# Substitutions in an antibody Fv modelled against a DUF427 protein

The target is a bacterial protein containing a DUF427 domain. Its site is a patch of strands and loops that presents charged side chains, exposed backbone and small nonpolar surfaces to the antibody's variable domains, VH and VL.

Target sequence: MSHTAPDVTLVRDAIHNPAEPRHFMRVLPFAGSVVVRAGEVEIGRSTQALEVREVAYDIYPAVFYLPRADLDMARLRANPRTTHCPLKGDTEYFDIATDAGLIAEAAWSYVEVIEPAAVLRGYVAFDTRKVEVRTERAR

Starting Fv: VH: QVQLVQSGAEVKKPGSSVKVSCKASGGSFSNAYFIWVRQAPGQGLEWMGRIIPLYGYTNYAQKFQGRVTITADKSTTTAYMELSSLRSEDTAVYYCARRPLDSTTGIKIDWGQGTLVTVSS VL: DIQMTQSPSTLSASVGDRVTITCRASQSVLSSLAWYQQKPGKAPKLLIYKALLLQSGVPSRFSGSGSGTEFTLTISSLQPDDFATYYCQQYGLSSGTFGQGTKLEIK

Predicted complex (target, then binder):
Amino acid sequence: MSHTAPDVTLVRDAIHNPAEPRHFMRVLPFAGSVVVRAGEVEIGRSTQALEVREVAYDIYPAVFYLPRADLDMARLRANPRTTHCPLKGDTEYFDIATDAGLIAEAAWSYVEVIEPAAVLRGYVAFDTRKVEVRTERAR
Amino acid sequence: QVQLVQSGAEVKKPGSSVKVSCKASGGSFSNAYFIWVRQAPGQGLEWMGRIIPLYGYTNYAQKFQGRVTITADKSTTTAYMELSSLRSEDTAVYYCARRPLDSTTGIKIDWGQGTLVTVSS
Amino acid sequence: DIQMTQSPSTLSASVGDRVTITCRASQSVLSSLAWYQQKPGKAPKLLIYKALLLQSGVPSRFSGSGSGTEFTLTISSLQPDDFATYYCQQYGLSSGTFGQGTKLEIK
């Protein structure tokens, strides 16, 4: 079987999947504020978020990871779901409690990290299809 | 249903090495953690290390760094743990365990039956 | 490596008692903590994962609590089948560390 895909040079300052180097991400401090809301409830507000940009089969939208200190963690209820990312490690998932009920599987956190992604450990990201994540870049 | 079958008991002399096998059936071999844990007679559980066969990633407890080697053979769906420079305090039951990389309904962990390794002079 | 300290080492109790076993981590393990039950000659059995979540098939009298560095396993009403040794384990960052164990004995 012939394969014509070009050789891939590793992207500098990125974290690569060792089994597939074309799968990679960058993790950068976000210079600005990030606010997370579930309906009328503010879940968190941070100026210490990390911005993750990931490329796999597609280029994914940026995902913002907030430190737990800046979140109302009492509203994040443990969920049995876990997922694995070859760049980041293993997650735990949360439902988000609001006055209107639980929003299922609305947040995740990498709690078993792969060493290159250690900076993300414990940070929480949110499903933007289910909750609002609003960013305002600093000037 | 995942089943893990380990190799049989061994008697070893100090200074030698032992290689314990863990044959897996059921479930994905590659998309899992394979973990090695030992327990000396009358003692607690001691984590030795793990491998993720899909990537070949290994991690070892500091106590065993330099003496333990964990490997996986995808073609035979078998994980291995080799411990070198054996001492009498390495006498223990050695367990392998398997945990899938992801799950929508929680964590499922499967254990082998254990392998007794006796180190005596 | 993260150190896990379990207390008490041995606990004597009667059927029907409420028992509590604690586990302390030398640094935060977030919620990456499991509780295992082990009987002589058997492999460990997972009871609780993610500090709080009950494994399928485990009786509801078992519960977990805590996060970060301090965790508790509670058995609300002790049954004869519950006399065993119990271990906590952290499974965060690329390693796993067990506590030294708590032997739960009949009084």

All structures and binding effects described here come from a structure prediction model, not from experiment. Numbering is sequential along each chain, and antibody residues carry the prefix VH or VL.

In the starting model, CDR-H3 lies along target Thr82 to His84, and VH Arg99 forms salt bridges with target Asp90 and Glu112. CDR-L2 covers target Pro80, while CDR-L1 and CDR-L3 meet at target Arg121. This design is the first running best.

## VH p.Thr104Lys

The substitution VH p.Thr104Lys, in CDR-H3, is predicted to be beneficial. Threonine only grazes target Arg81, whereas the longer lysine forms a salt bridge with target Glu105. Nearby, VH Asp102 gains a hydrogen bond to the backbone of target His84. The lysine also brings positive charge close to target Arg81, but the gains apparently outweigh that repulsion. This mutant becomes the running best.

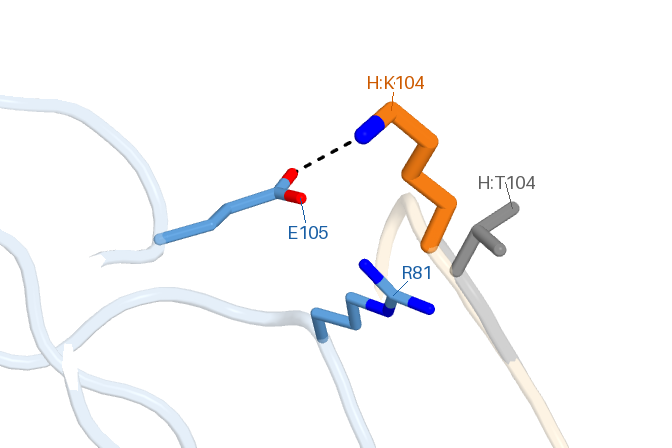
VH p.Thr104Lys, with the old side chain in gray, the new one in orange, and target Arg81 and Glu105 in blue. The close-ups each come from a single predicted structure, whose polar contacts are dashed; a bond that most other predictions lack is treated as absent in the text.

## VH p.Asp102Glu

Predicted affinity rises with VH p.Asp102Glu, in the same loop. Glutamate keeps both the negative charge and the hydrogen bond to the backbone of target His84, and it also rests against target Thr83 and His84. Its extra methylene probably lets it follow the surface while holding the polar contact. The substitution is carried forward.

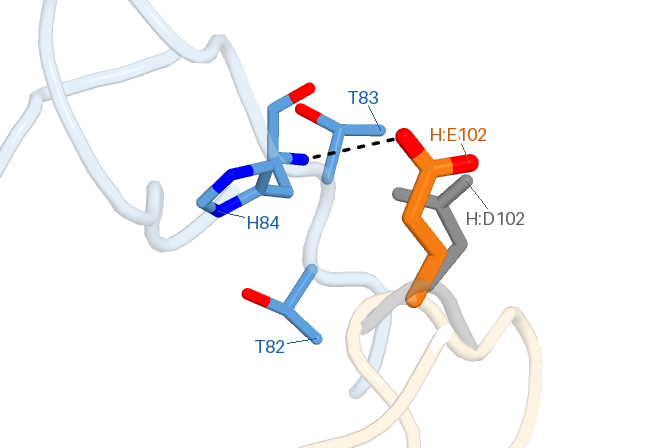
VH p.Asp102Glu beside target Thr82, Thr83 and His84.

## VH p.Gly106Ile

The CDR-H3 mutant VH p.Gly106Ile is expected to be a far weaker binder. The glycine makes only slight contact with target Pro80, and with isoleucine the Fv cannot be placed reliably, so there are no new contacts to interpret. A branched side chain may crowd the interface or prevent a backbone conformation that glycine allows. Glycine stays.

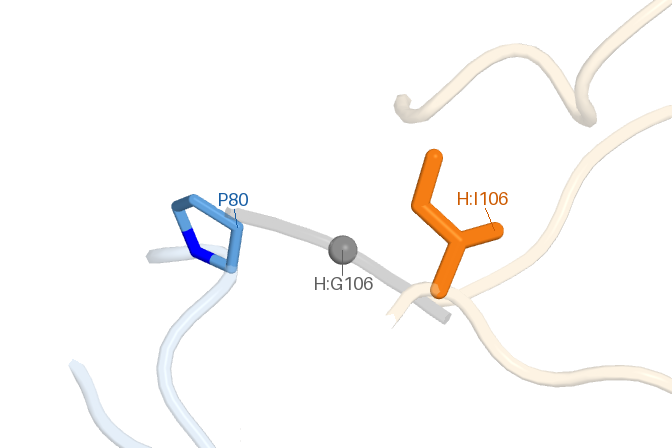
VH p.Gly106Ile near target Pro80.

## VL p.Leu93Met

In CDR-L3, VL p.Leu93Met is predicted to be neutral. Leucine and methionine both lie against target Arg121, whose long side chain offers nonpolar surface as well as charge. Two hydrophobic residues of similar size seem to serve equally well, and the running best keeps leucine.

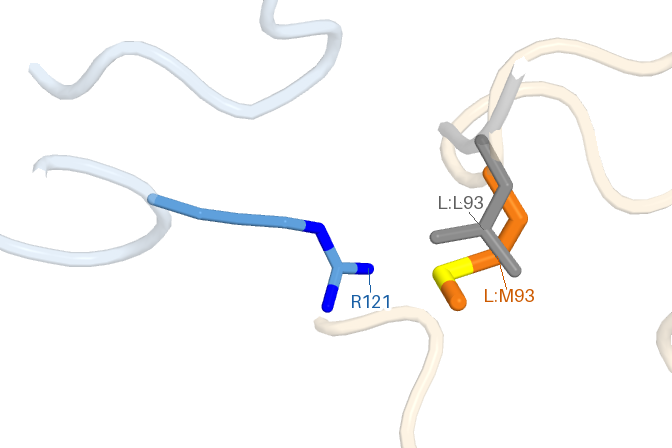
VL p.Leu93Met beside target Arg121.

## VL p.Gly92Asp

With VL p.Gly92Asp, also in CDR-L3, predicted affinity falls. Glycine brushes target Val111, Glu112 and Arg121, while aspartate settles against that arginine and forms a salt bridge with it. These contacts look favorable and do not explain the loss. The cost of desolvating a carboxylate near target Glu112, or of giving up glycine's flexibility, may exceed what the ion pair returns. The mutant is set aside.

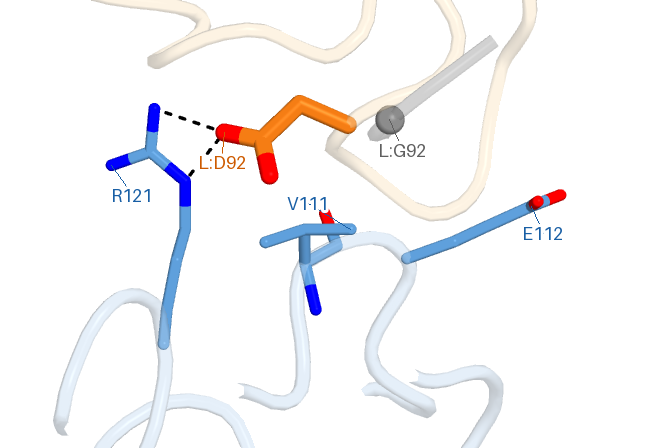
VL p.Gly92Asp with target Val111, Glu112 and Arg121.

## VL p.Leu53Gly + VL p.Gly92Tyr

The pair VL p.Leu53Gly + VL p.Gly92Tyr is predicted to destabilize the complex severely. In the running best, VL Leu53 of CDR-L2 covers target Ala78 and Pro80, and VL Gly92 sits at the edge of contact. The mutant yields no dependable arrangement of the partners. Stripping a nonpolar side chain from one loop, adding a bulky ring to the other, or both could be responsible. Neither substitution is kept.

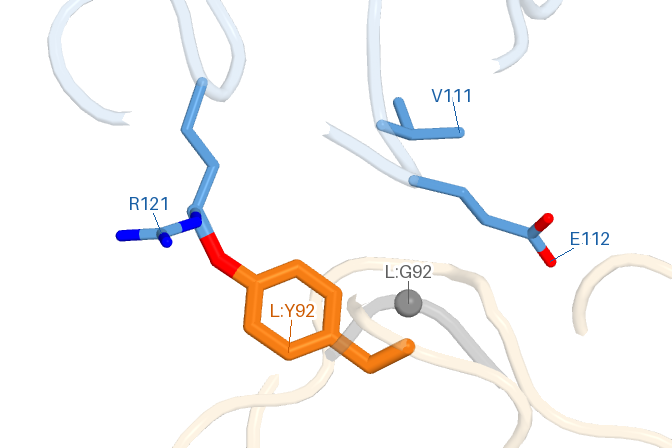
VL p.Gly92Tyr near target Val111, Glu112 and Arg121.

## VH p.Ser103Arg + VL p.Val29Tyr

Predicted affinity falls sharply for VH p.Ser103Arg + VL p.Val29Tyr. Beforehand, VH Ser103 joins CDR-H3 to target Thr82 through a hydrogen bond between backbones, and VL Val29 of CDR-L1 scarcely reaches target Arg121. How the mutant would sit is uncertain. Both replacements are larger and might distort their loops, but their effects cannot be separated. The running best is unchanged.

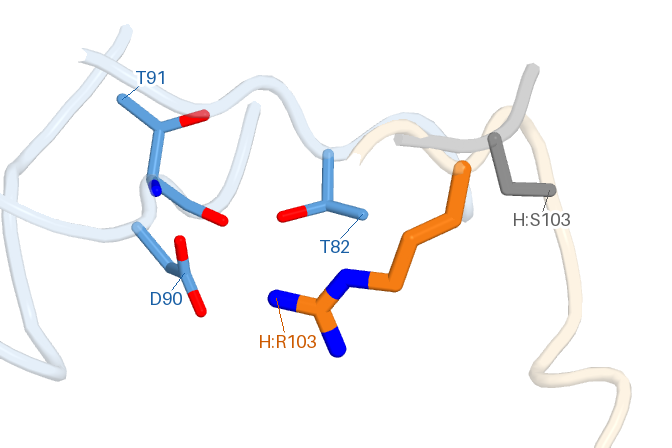
VH p.Ser103Arg laid onto the earlier design's pose, with target Thr82, Asp90 and Thr91.

## VH p.Tyr57Asp + VL p.Tyr91Asp

Together, VH p.Tyr57Asp + VL p.Tyr91Asp are predicted to be strongly deleterious. VH Tyr57, in CDR-H2, rests on target Pro18, and VL Tyr91, in CDR-L3, lightly touches target Glu112. No trustworthy model of the mutant complex emerges. Repulsion between VL Asp91 and target Glu112 is one plausible cause, and a charge facing the nonpolar ring of target Pro18 is another. The pair is discarded.

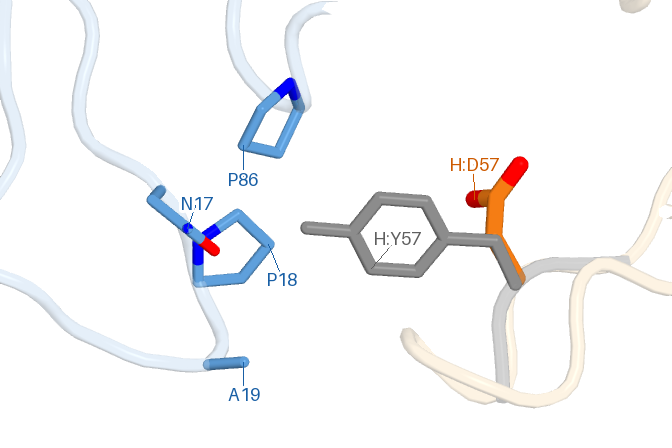
VH p.Tyr57Asp laid onto the earlier design's pose, with target Asn17, Pro18, Ala19 and Pro86.

## VH p.Tyr55Phe + VH p.Leu101Asn

The mutant VH p.Tyr55Phe + VH p.Leu101Asn is expected to be a much weaker binder. VH Tyr55 of CDR-H2 and VH Leu101 of CDR-H3 both lean on target His84, and the tyrosine also meets target Pro86. The mutant's placement is too doubtful to reveal contacts. Exchanging leucine for a polar amide is chemically more drastic than removing a ring hydroxyl, but either may contribute. Both original residues remain.

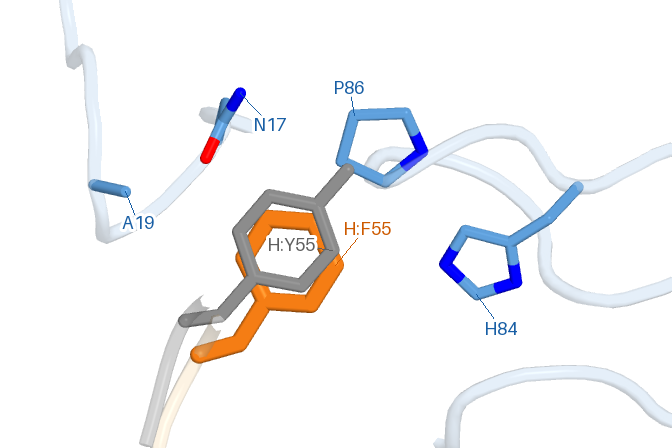
VH p.Tyr55Phe with target Asn17, Ala19, His84 and Pro86.

## VH p.Ile107Tyr + VL p.Tyr91Gly

The combination VH p.Ile107Tyr + VL p.Tyr91Gly is predicted to stabilize the complex. In CDR-H3, isoleucine has no persistent target contact, and tyrosine just reaches target Thr82. In CDR-L3, glycine is as marginal a neighbor of target Glu112 as tyrosine is. Elsewhere, VL Ser95 gains a hydrogen bond to target Glu112, VH Arg50 and VH Arg99 lose their salt bridges to it, and VL Leu93 no longer rests on target Arg121.

These contacts do not readily account for the gain. Adding a ring to one loop while removing one from the other may let the two fit together differently, though neither substitution can be credited alone. Both enter the running best.

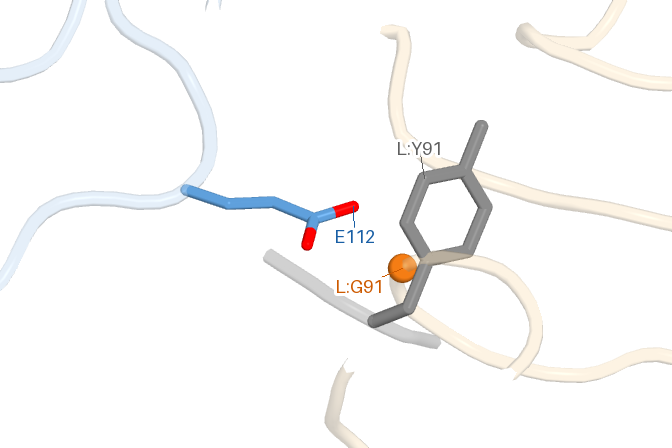
VL p.Tyr91Gly near target Glu112.

## VH p.Ile52Asn + VH p.Leu101Ser

The pair VH p.Ile52Asn + VH p.Leu101Ser is predicted to be deleterious. In CDR-H2, isoleucine skims target His84, whereas asparagine makes no lasting contact. In CDR-H3, serine still meets that histidine, as leucine does. The contact of VH Lys104 with target Arg81 loosens, and the hydrogen bond from VL Ser95 to target Glu112 disappears. Both mutants with a polar residue at VH 101 fare poorly, suggesting that the histidine ring prefers nonpolar neighbors, although each carries a second change. This pair is dropped.

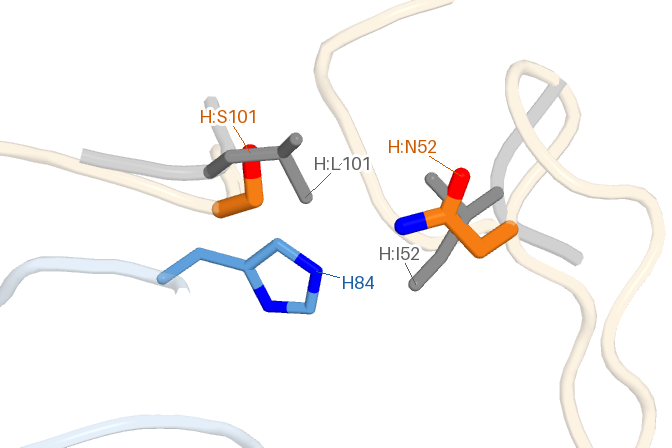
VH p.Ile52Asn + VH p.Leu101Ser around target His84.

## VL p.Leu53Phe

Predicted affinity is essentially unchanged by VL p.Leu53Phe in CDR-L2. Phenylalanine preserves leucine's contacts with target Ala78 and Pro80 and extends to target Asn79, but VL Lys50 loses its hydrogen bond to the backbone of target Arg81. The gain and loss may cancel. Leucine is retained.

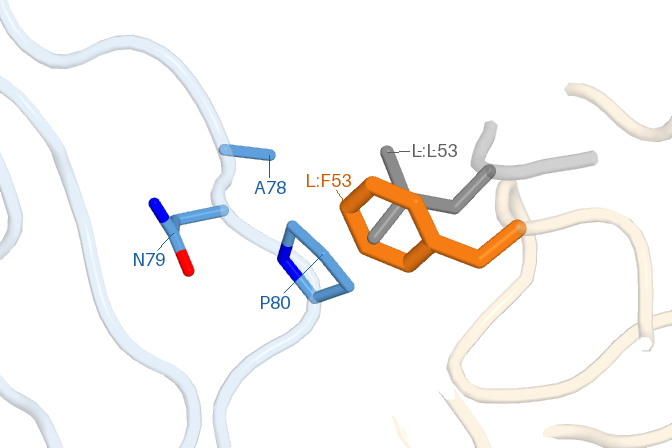
VL p.Leu53Phe beside target Ala78, Asn79 and Pro80.

## VH p.Tyr57Leu + VL p.Gly91Met

The mutant VH p.Tyr57Leu + VL p.Gly91Met is predicted to be neutral. Leucine gives up the tyrosine's hydrogen bond to target Asn17 and its contact with target Pro18, while methionine, like glycine, hardly engages target Glu112. VL Leu93 now lies against target Glu112 and Val113, perhaps compensating, although VL Ser95 loses its hydrogen bond and VH Lys104 its packing against target Arg81. In this combination, at least, neither VH Tyr57 nor VL Gly91 appears essential. The running best stands.

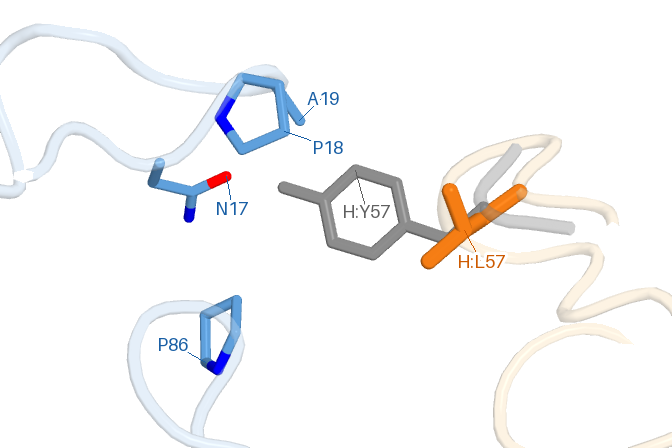
VH p.Tyr57Leu with target Asn17, Pro18, Ala19 and Pro86.

## VH p.Ser103Trp

In CDR-H3, VH p.Ser103Trp is expected to give a weaker binder. Tryptophan keeps the backbone hydrogen bond with target Thr82, packs against that residue and donates a hydrogen bond to the backbone of target Pro80. However, packing is lost between VH Lys104 and target Arg81 and between VL Leu53 and target Ala78, as is the bond from VL Ser95 to target Glu112. The large ring seems to make its contacts at the expense of others, a reading consistent with the earlier arginine mutant. Serine stays.

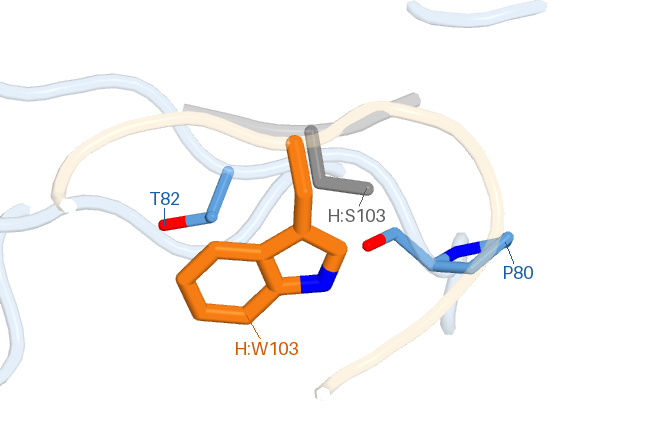
VH p.Ser103Trp beside target Pro80 and Thr82.

## The resulting Fv and the preferences of the site

The best design overall carries VH p.Asp102Glu + VH p.Thr104Lys + VH p.Ile107Tyr + VL p.Tyr91Gly. It is expected to be a far stronger binder than the starting Fv, although its interface is modelled with only moderate confidence.

Final Fv: VH: QVQLVQSGAEVKKPGSSVKVSCKASGGSFSNAYFIWVRQAPGQGLEWMGRIIPLYGYTNYAQKFQGRVTITADKSTTTAYMELSSLRSEDTAVYYCARRPLESKTGYKIDWGQGTLVTVSS VL: DIQMTQSPSTLSASVGDRVTITCRASQSVLSSLAWYQQKPGKAPKLLIYKALLLQSGVPSRFSGSGSGTEFTLTISSLQPDDFATYYCQQGGLSSGTFGQGTKLEIK

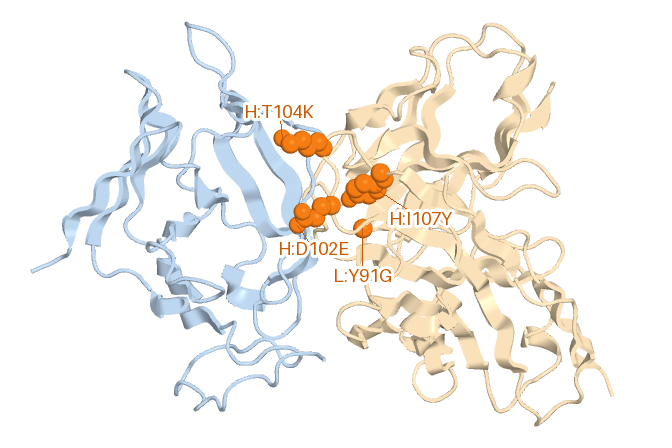
The final complex, with the target in pale blue, the Fv in pale orange and side chains that differ from the start as orange spheres.

The predictions favor a CDR-H3 that follows the target loop from Arg81 to His84. This means a nonpolar VH Leu101 against the histidine, a long acidic VH Glu102 bonded to its backbone, a small VH Ser103 paired with target Thr82, and a basic VH Lys104 reaching target Glu105. VH Tyr33 and VH Arg99 supply a hydroxyl and a positive charge for target Asp90. VH Tyr107 and VL Gly91 are favored as a pair.

Around this core, the models place aromatic or aliphatic side chains on the target's nonpolar patches: VH Tyr55 on Pro86, VL Tyr49 and VL Leu53 on Pro80, and VL Leu30 on Val111. The hydroxyls of VL Ser31 and VL Ser95 suit target Glu92 and Glu112. Phenylalanine at VL 53 and methionine at VL 93 are tolerated without predicted gain.

The predictions argue against replacing VH Gly106 or VL Gly92 with larger residues and against bulk at VH 103. On the less direct evidence of paired substitutions, they also disfavor polar residues at VH 101 and aspartates at VH 57 and VL 91 together. An added salt bridge or hydrogen bond does not by itself raise predicted affinity, so each must be weighed against its effect on the rest of the interface.